Mutations in a nanobody directed at a DUF1127 protein

A helical glutamate, charged amid leucines and a methionine, marked the binding site on the target, the DUF1127 domain-containing protein of Harenicola maris. All structures and effects on binding were computed predictions rather than measurements.

Target sequence: MANAFALDRIAPGYTDKFQRAFARYQANRELKKAYRATLNELQELSNRELSDLGMHRSNLRSIAYQAVYHAG

Starting nanobody sequence: QVQLVESGGGLVQAGGSLRLSCAASERVPGIAFMGWFRQAPGKEREFVAAILWILGTTDYADSVKGRFTISRDNNKNTISLQMNSLKPEDTAVYYCAALNSFLRRRSLEPYDHWGQGTQVTVSS

This is the structural model for those sequences.
């Protein structure tokens, strides 16, 4: 059964490509989780609470995206 | 783990000004507020000011409104607190804090990350 360790011994560099691709996949998954959690919290706020923060219900997806993906 | 480091505290005469800074060690996706709390001797830690990171919207305790200004520098993960017209009752240890929630920005409990504090002393 091929695994990451065994592939390194046979074809140098193969596990590096897989490891980088998998790391990118995991990072994107964690950002998506953070985005959904952020959006859910914003959607729980009342319209008055959103207005106090300078937000509108129509902007919440954009704000959540910027807070998660552009923050870091 | 986010680490917060305050600077800028000191001794100043009443009516004077001081500028505090707080630097965060790393960016955290989803951060909502950064802010300042203070604790005078024998008193509970209290809210001073907070800034909504993504939009820059500010919130101040009534006791400091008009005298203190919170600001941010997104490029350096830093907030500052400009304190003008200082009074002896502003004497306290000032703490920087970060909140990953859009709820309860004025309450201590939701803040997960705290600095060690910087002393501000205002003499008569």
């Amino acid at each position: 059964m091929a695994n990451a360790f065994a592939l390194d011994r046979i074809a140098p560099g193969y596990t590096d490509k897989f490891q980088r691709a998998f790391a990118r996949y995991q990072a994107n998954r964690e950002l998506k989780k953070a985005y959904r959690a952020t959006l859910n919290e914003l959607q729980e706020l009342s319209n008055r609470e959103l207005s106090d923060l300078g937000m509108h219900r129509s902007n919440l997806r954009s704000i959540a995206y910027q807070a998660v993906y552009h923050a870091g | 783990q986010v680490q917060l480091v305050e600077s800028g505290g000191g001794l100043v005469q009443a009516g004077g000004s001081l500028r505090l800074s707080c630097a965060a060690s790393e960016r955290v996706p989803g951060i909502a507020f950064m802010g300042w709390f203070r604790q005078a001797p024998g008193k509970e830690r209290e809210f001073v000011a907070a800034i909504l990171w993504i939009l820059g919207t500010t919130d101040y305790a009534d006791s400091v409104k008009g005298r203190f200004t919170i600001s941010r520098d997104n490029n350096k993960n830093t907030i500052s607190l400009q304190m003008n017209s200082l009074k002896p009752e502003d004497t306290a240890v000032y703490y920087c804090a970060a909140l990953n929630s859009f709820l309860r920005r004025r309450s201590l409990e939701p803040y997960d990350h705290w600095g060690q504090g910087t002393q501000v002393t205002v003499s008569s």

Residues are numbered sequentially along each chain, without antibody numbering. The nanobody's CDR3 loop faced that glutamate, target Glu41. CDR2 lay against target Leu53, Met55 and Gln66, while CDR1 mainly met the target's C-terminal stretch. Each candidate carried mutations in the nanobody and was compared with the template, the best design up to that point.

The first candidate combined Leu52Met with Phe102Leu, and computed binding went down sharply. Binder Leu52 in CDR2 had packed against target Leu53 and Met55, and Phe102 in CDR3 against target Thr38, Glu41, Leu42 and Met55. The candidate could not be placed reliably on the target. Both replacements were hydrophobic, so shape may have mattered, including the lost aromatic ring.

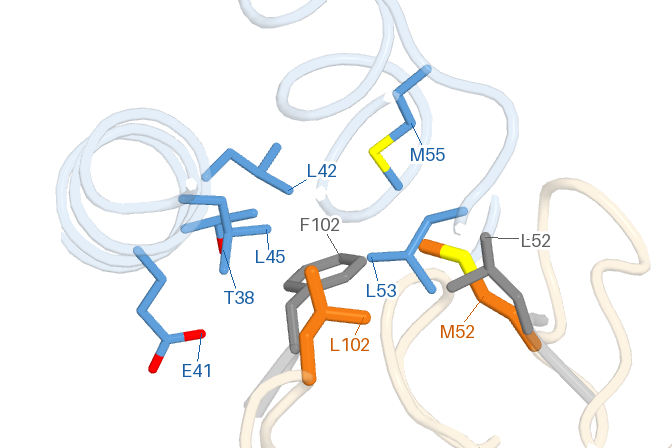
Phe102Leu and Leu52Met near target Glu41, Leu42, Leu53 and Met55, with old side chains gray, new ones orange and target residues blue. Throughout, dashed lines are the polar contacts of just the one model drawn; the text goes by what most predictions agree on, which may be fewer bonds.

With Phe33Leu, Leu55Tyr and Ser101Lys, the modelled interface deteriorated greatly. Binder Phe33 in CDR1 had rested on target Leu53, Leu55 in CDR2 had touched target Met55, and Ser101 in CDR3 had hydrogen-bonded to target Glu41. No dependable binding mode emerged. Lysine could in principle pair with the glutamate, but it is much longer than serine.

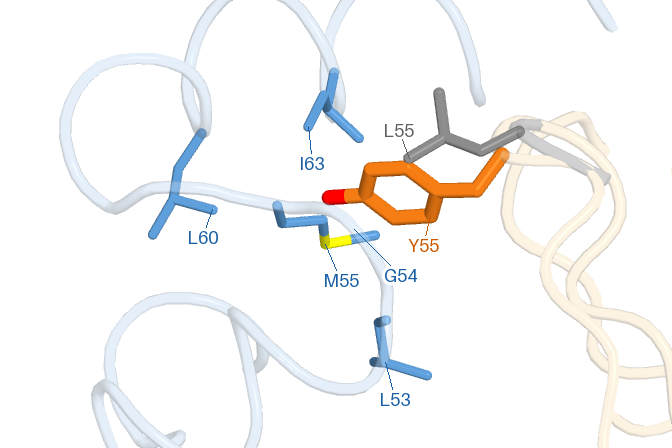
Leu55Tyr, overlaid on the template's pose, near target Leu53, Met55 and Ile63.

Leu52Phe, Ile54Phe and Leu103His together lowered computed binding. The original residues had packed against the target's Leu53 and Met55, its Gln66, and its Glu41 and Leu45, respectively. Two added rings may have crowded CDR2, although the complex was too uncertain to show this.

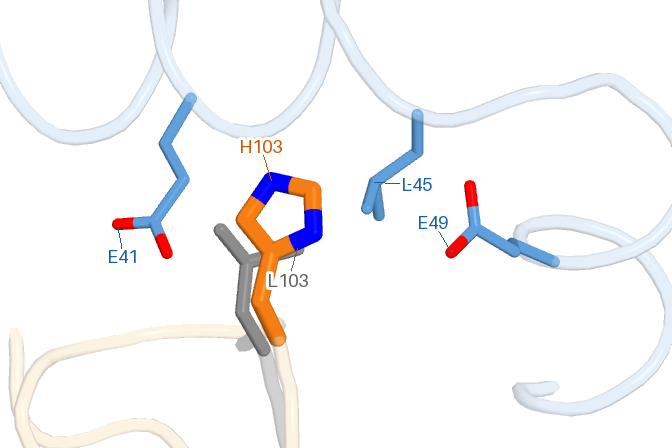
Leu103His beside target Glu41, Leu45 and Glu49.

The next candidate carried Leu52Trp, Thr57Val and Phe102Trp, and the modelled interface deteriorated. Binder Thr57 in CDR2 had hydrogen-bonded to the backbone of target Leu53, which a valine side chain cannot do. The tryptophans added bulk at two positions that already touched target Met55. With no credible pose, these effects could not be separated.

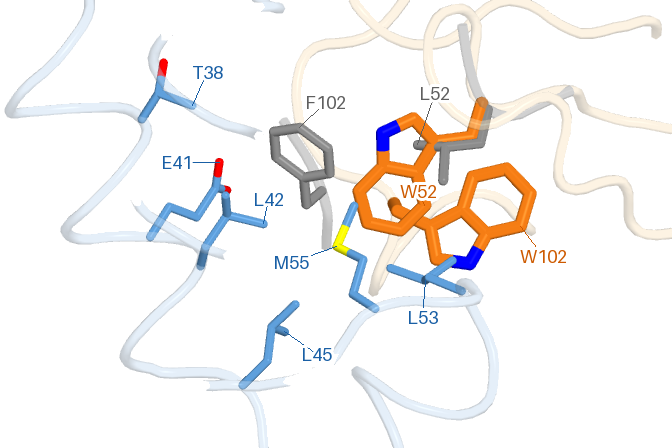
Phe102Trp and Leu52Trp, overlaid on the template's pose, near target Leu42, Leu53 and Met55.

Computed binding went down with Arg27Asn and Leu55Ile. Binder Arg27 in CDR1 had lain against target Ala71, and Leu55 against target Met55. Asparagine shortened the first side chain and isoleucine moved the branch of the second, but the candidate's placement was unresolved and the cause remained open.

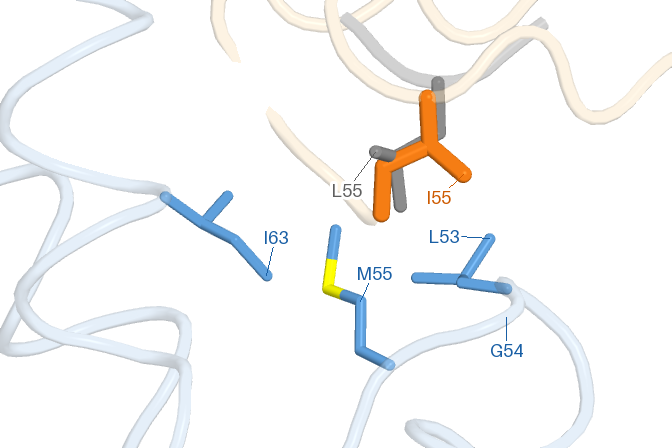
Leu55Ile near target Leu53, Met55 and Ile63.

Phe102Tyr, Leu103Arg and Leu108Pro, all in CDR3, improved the modelled interface. Binder Tyr102 kept the phenylalanine's packing and its backbone hydrogen bond to target Glu41. Arg103 gave up the leucine's packing on target Glu41, stayed against target Leu45 and added a hydrogen bond to the backbone of target Glu44. Arginine plausibly suited this acidic edge by combining a nonpolar stem with a positive tip. Position 108 made no lasting target contact before or after. No single mutation could be credited, and all three entered the template.

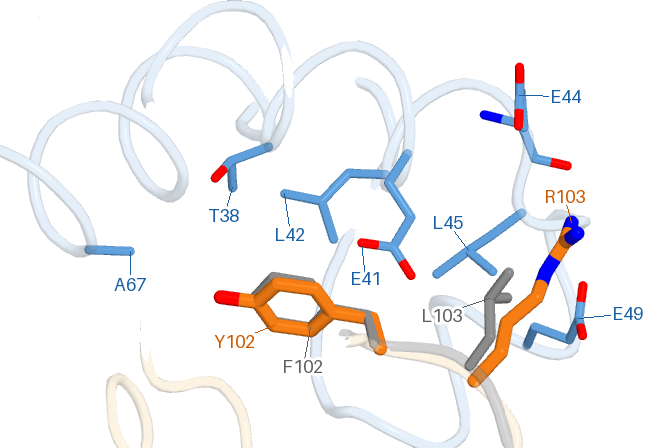
Phe102Tyr and Leu103Arg with target Glu41, Leu42, Glu44, Leu45 and Glu49.

Leu52Lys with Thr57Met left computed binding essentially unchanged, and the template was retained. Binder Lys52 only grazed target Leu53 and Met55, and Met57 packed on target Leu53 without the threonine's hydrogen bond. Binder Leu55 also lost contact with target Met55. New hydrogen bonds from binder Arg27 and Trp53 to the backbones of target Val68 and Ala71, respectively, may have offset these losses.

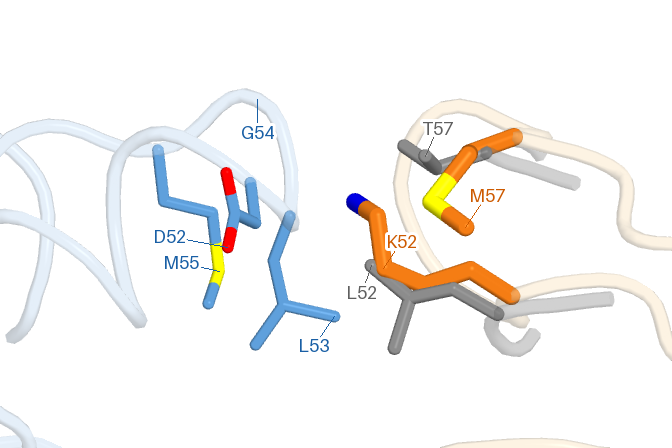
Thr57Met and Leu52Lys near target Asp52, Leu53 and Met55.

A large drop in computed binding followed Thr57Asp, Ser101Thr and Tyr102Trp. The candidate had no well-defined position on the target. Aspartate put a negative charge where the binder had bonded to the backbone of target Leu53, next to target Asp52. The other mutations enlarged both residues that had hydrogen-bonded to target Glu41, so repulsion and crowding were each possible.

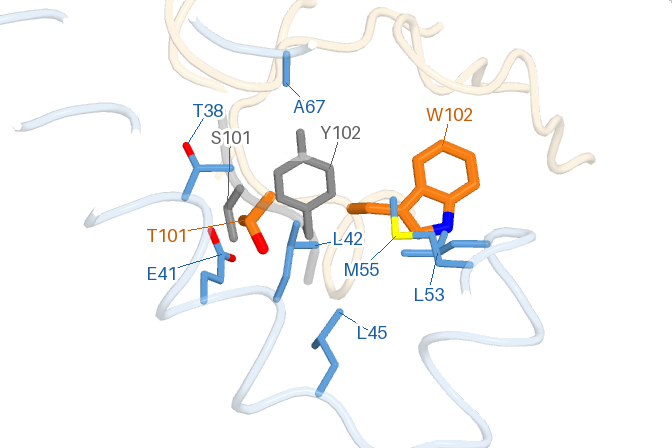
Tyr102Trp and Ser101Thr, overlaid on the template's pose, near target Thr38, Glu41 and Leu42.

When Phe33Ala was paired with Tyr102Phe, the modelled interface deteriorated severely. No reliable complex was obtained. Phenylalanine at binder position 102 had made the same contacts as tyrosine in the starting design, so suspicion fell mainly on Phe33Ala, which removed the ring that had covered target Leu53.

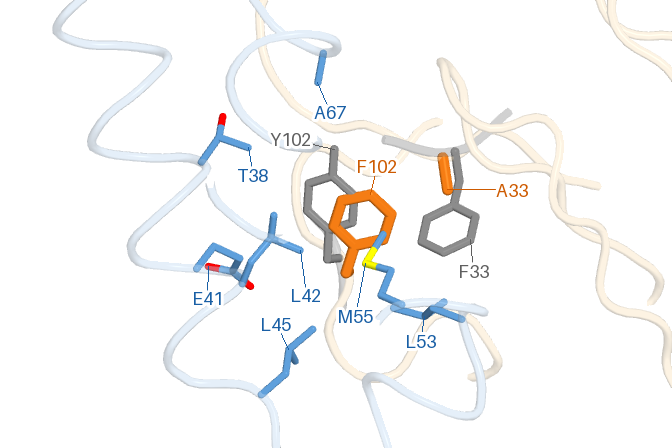
Tyr102Phe and Phe33Ala near target Glu41, Leu42, Leu53 and Met55.

Ser101His and Arg105Gly in CDR3 brought computed binding down. Binder His101 merely brushed target Glu41, to which serine had hydrogen-bonded, and Gly105 lost the arginine's marginal contact with target Leu53. Binder Arg103 also lost its bond to the backbone of target Glu44. A small hydroxyl side chain probably fitted the glutamate better, though glycine may also have loosened the loop.

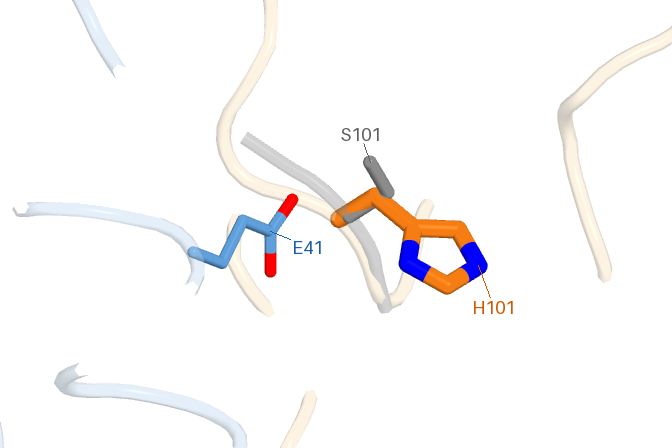
Ser101His beside target Glu41.

Under Arg27Leu, Phe33Asp and Arg103Tyr, computed binding fell steeply. In the template, binder Arg27 had packed on target Ala71 and Gly72, Phe33 on target Leu53, and Arg103 on target Leu45. The candidate could not be positioned with confidence. It had lost two positive charges against an acidic site and set a carboxylate opposite a leucine, either of which could have been costly.

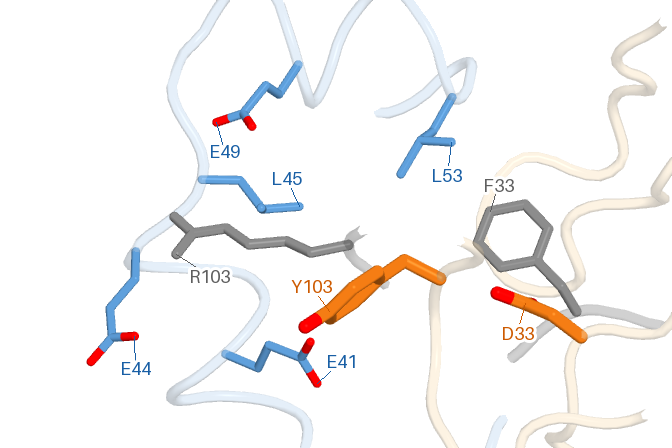
Arg103Tyr and Phe33Asp, overlaid on the template's pose, near target Glu44, Leu45, Glu49 and Leu53.

With Pro29Ile in CDR1 and Ile54Val in CDR2, computed binding went up. Binder Pro29 had touched target Leu31 and Val68 in the starting design but had no stable contact in the template. Ile29 packed on both. Val54 kept the contacts with target Gln66 and Ala67 and added target Ile63, perhaps because the smaller residue let the loop sit closer. Binder Arg27 gained a hydrogen bond to the backbone of target Val68, while Thr57 lost its packing on target Leu53. The pair was carried forward into the template, with their separate contributions unknown.

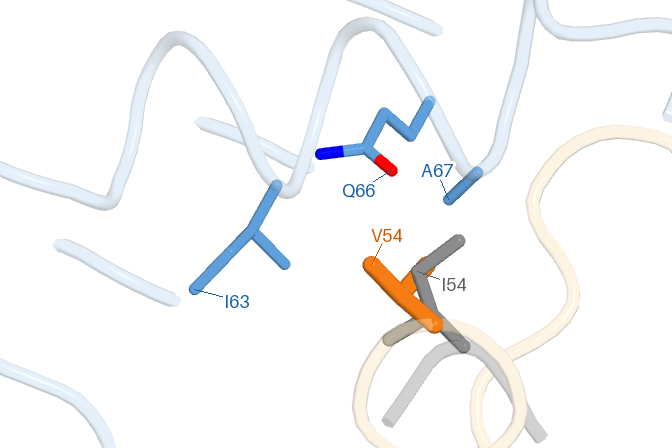
Ile54Val against target Ile63, Gln66 and Ala67.

The modelled interface deteriorated with Val28Phe and Leu52Pro. Binder Phe28 in CDR1, like the valine, made only glancing contact around target Ala67. Pro52 lost the leucine's packing on target Leu53 and Met55 and may have distorted CDR2. Binder Leu55 reached target Asn59 and Ile63, and Thr57 formed a backbone-to-backbone bond with target Leu53, but these gains apparently did not compensate.

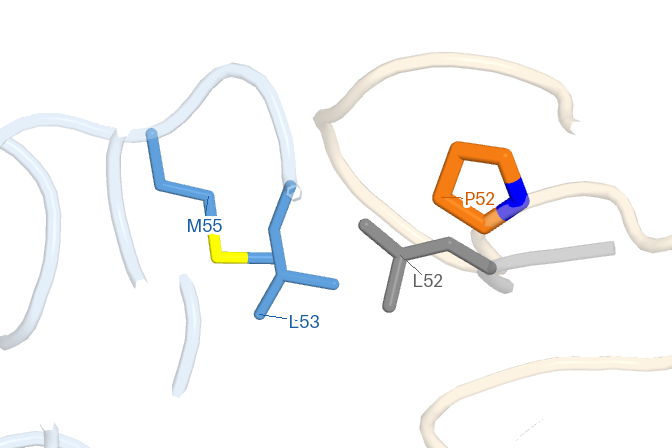
Leu52Pro near target Leu53 and Met55.

Ile31Tyr and Arg103Phe sent computed binding far down. Binder Phe103 still packed on target Leu45 but could not form the salt bridge that Arg103 made with target Glu49 in this template. In CDR1, Tyr31 lost the isoleucine's faint contact with target Ala67, and the hydrogen bonds from binder Arg27 and Gly30 to the backbones of target Val68 and Ala67 disappeared. Although binder Tyr102 gained packing on target Thr38, both loops had lost polar anchors, which probably explained the decline.

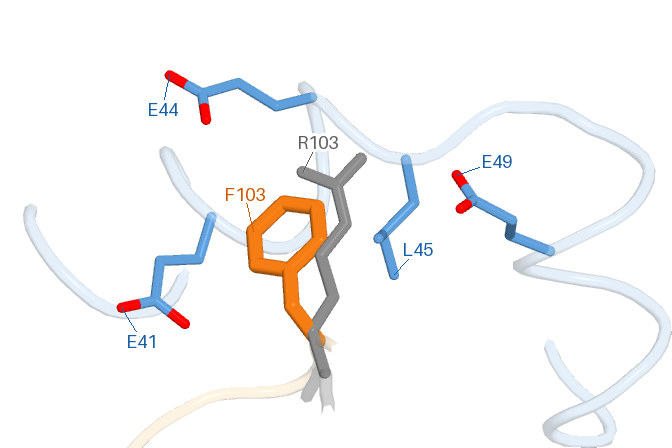
Arg103Phe with target Glu41, Glu44, Leu45 and Glu49.

For Thr57Val, Asn100Glu and Arg104Gly, computed binding held about level, and the template stayed. Binder Val57 lost the hydrogen bond to target Leu53 and only skimmed that loop region, and Tyr102 lost its packing on the same leucine. In CDR3, position 100 remained at the fringe of target Glu41 and position 104 still had no persistent contact. The threonine's bond thus appeared dispensable here.

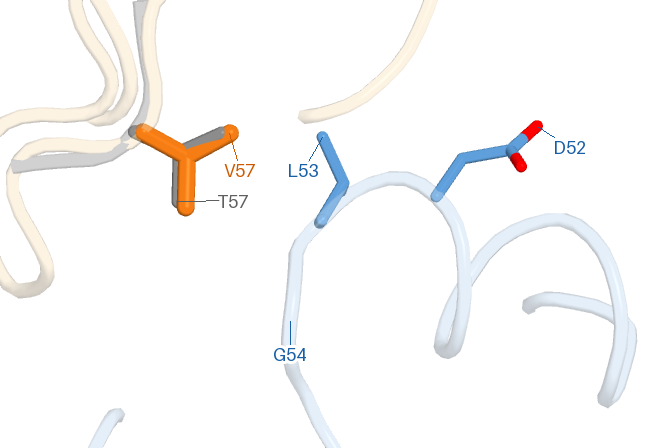
Thr57Val near target Asp52, Leu53 and Gly54.

Arg27Gly, Thr57Tyr and Ser101Arg caused the modelled interface to deteriorate markedly. They replaced residues that had hydrogen-bonded to target Val68, Leu53 and Glu41, respectively, and no trustworthy pose remained. As with lysine earlier, a long positive side chain at binder position 101 brought no evident benefit despite the neighboring glutamate.

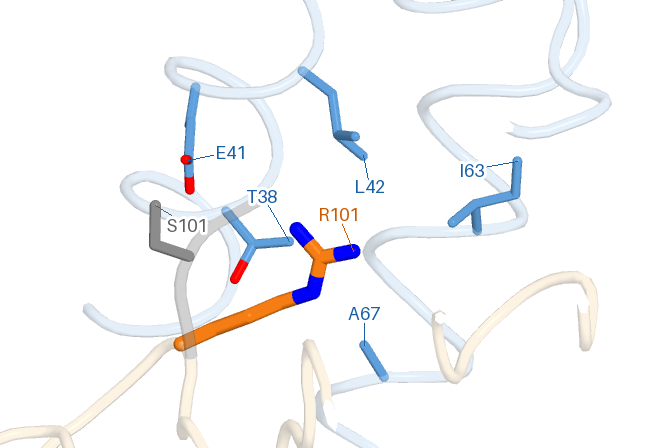
Ser101Arg, overlaid on the template's pose, near target Thr38, Glu41 and Leu42.

Computed binding dropped heavily with Gly30Glu, Val54Ile and Tyr102Glu, and the arrangement of the complex was uncertain. Binder Gly30 had bonded backbone to backbone with target Ala67, an approach that may leave little room for a side chain. Glu102 replaced the ring that had packed on target Glu41, Leu42, Leu53 and Met55 with a charge likely to repel the glutamate. Isoleucine at position 54 had been tolerated earlier and was the least likely cause.

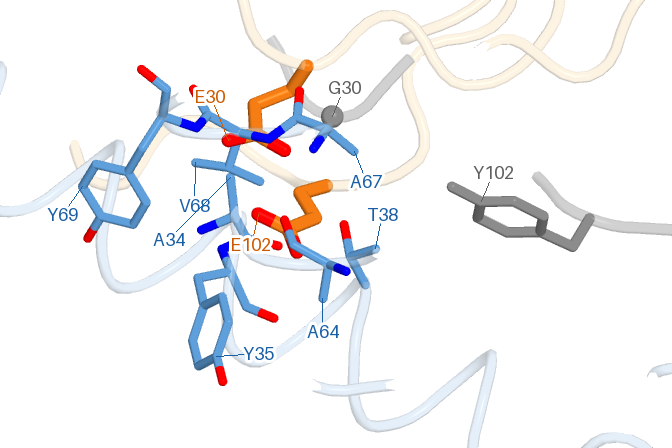
Tyr102Glu and Gly30Glu, overlaid on the template's pose, near target Thr38, Ala67 and Val68.

With Phe33Trp, Leu55Val and Tyr102Asn, the modelled interface deteriorated substantially. Binder Trp33 still packed on target Leu53, and Val55 touched target Met55 and Ile63, but Asn102 kept only weak contacts. Binder Ile31 moved onto target Thr38 and Leu42, and Thr57 onto target Leu53, while Ile29, Leu52 and Arg103 lost packing on target Leu31, Met55 and Leu45, respectively. Removal of the central ring was the most plausible source of this rearrangement.

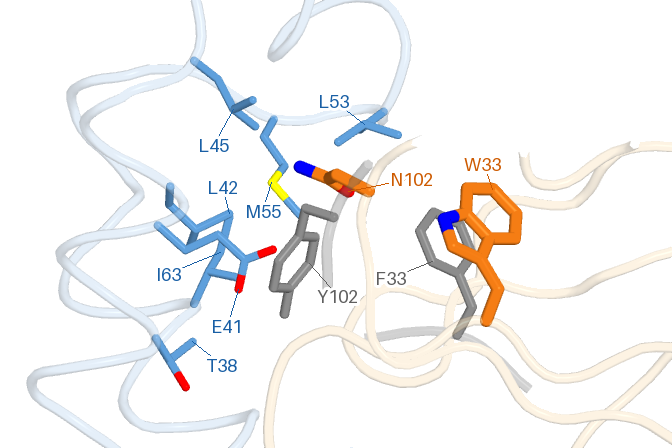
Tyr102Asn and Phe33Trp near target Glu41, Leu42, Leu53 and Met55.

The best design overall was the twelfth candidate, carrying Pro29Ile, Ile54Val, Phe102Tyr, Leu103Arg and Leu108Pro. Its computed binding was far above that of the starting nanobody, although its interface was predicted with only moderate confidence.

Final nanobody sequence: QVQLVESGGGLVQAGGSLRLSCAASERVIGIAFMGWFRQAPGKEREFVAAILWVLGTTDYADSVKGRFTISRDNNKNTISLQMNSLKPEDTAVYYCAALNSYRRRRSPEPYDHWGQGTQVTVSS

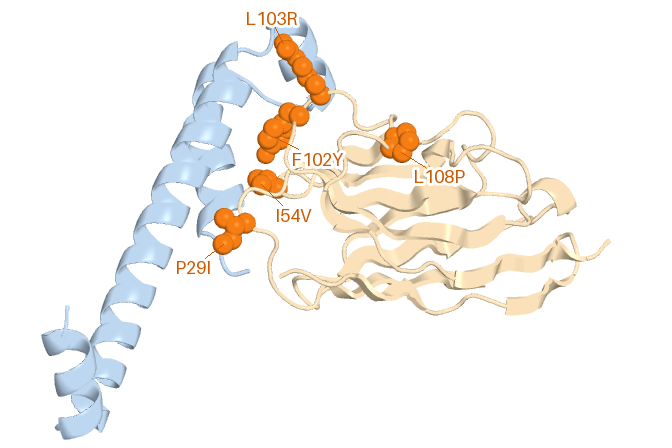
The final complex, with the target pale blue, the nanobody pale orange and side chains that differ from the start as orange spheres.

Because mutations were always tested in groups, the preferences at individual positions remained inferences. In CDR3, the predictions favored tyrosine or phenylalanine at binder position 102 over target Leu42 and Met55, a small serine at 101 bonding to target Glu41, and arginine at 103 lying along target Leu45 to reach Glu49. They favored hydrophobic cover for target Leu53 and Met55 from binder Phe33, Leu52 and Leu55, and a compact valine at 54 against target Ile63, Gln66 and Ala67. In CDR1, they favored isoleucine at 29 on target Leu31 and Val68, with binder Arg27 and Gly30 bonding to the target backbone. Binder positions 57, 100 and 104 appeared more tolerant. The predictions argued against larger residues at 101, tryptophan or nonaromatic residues at 102, loss of the ring at 33 or the positive charge at 103, proline or aromatic residues at 52, and acidic residues at 30, 33 or 102.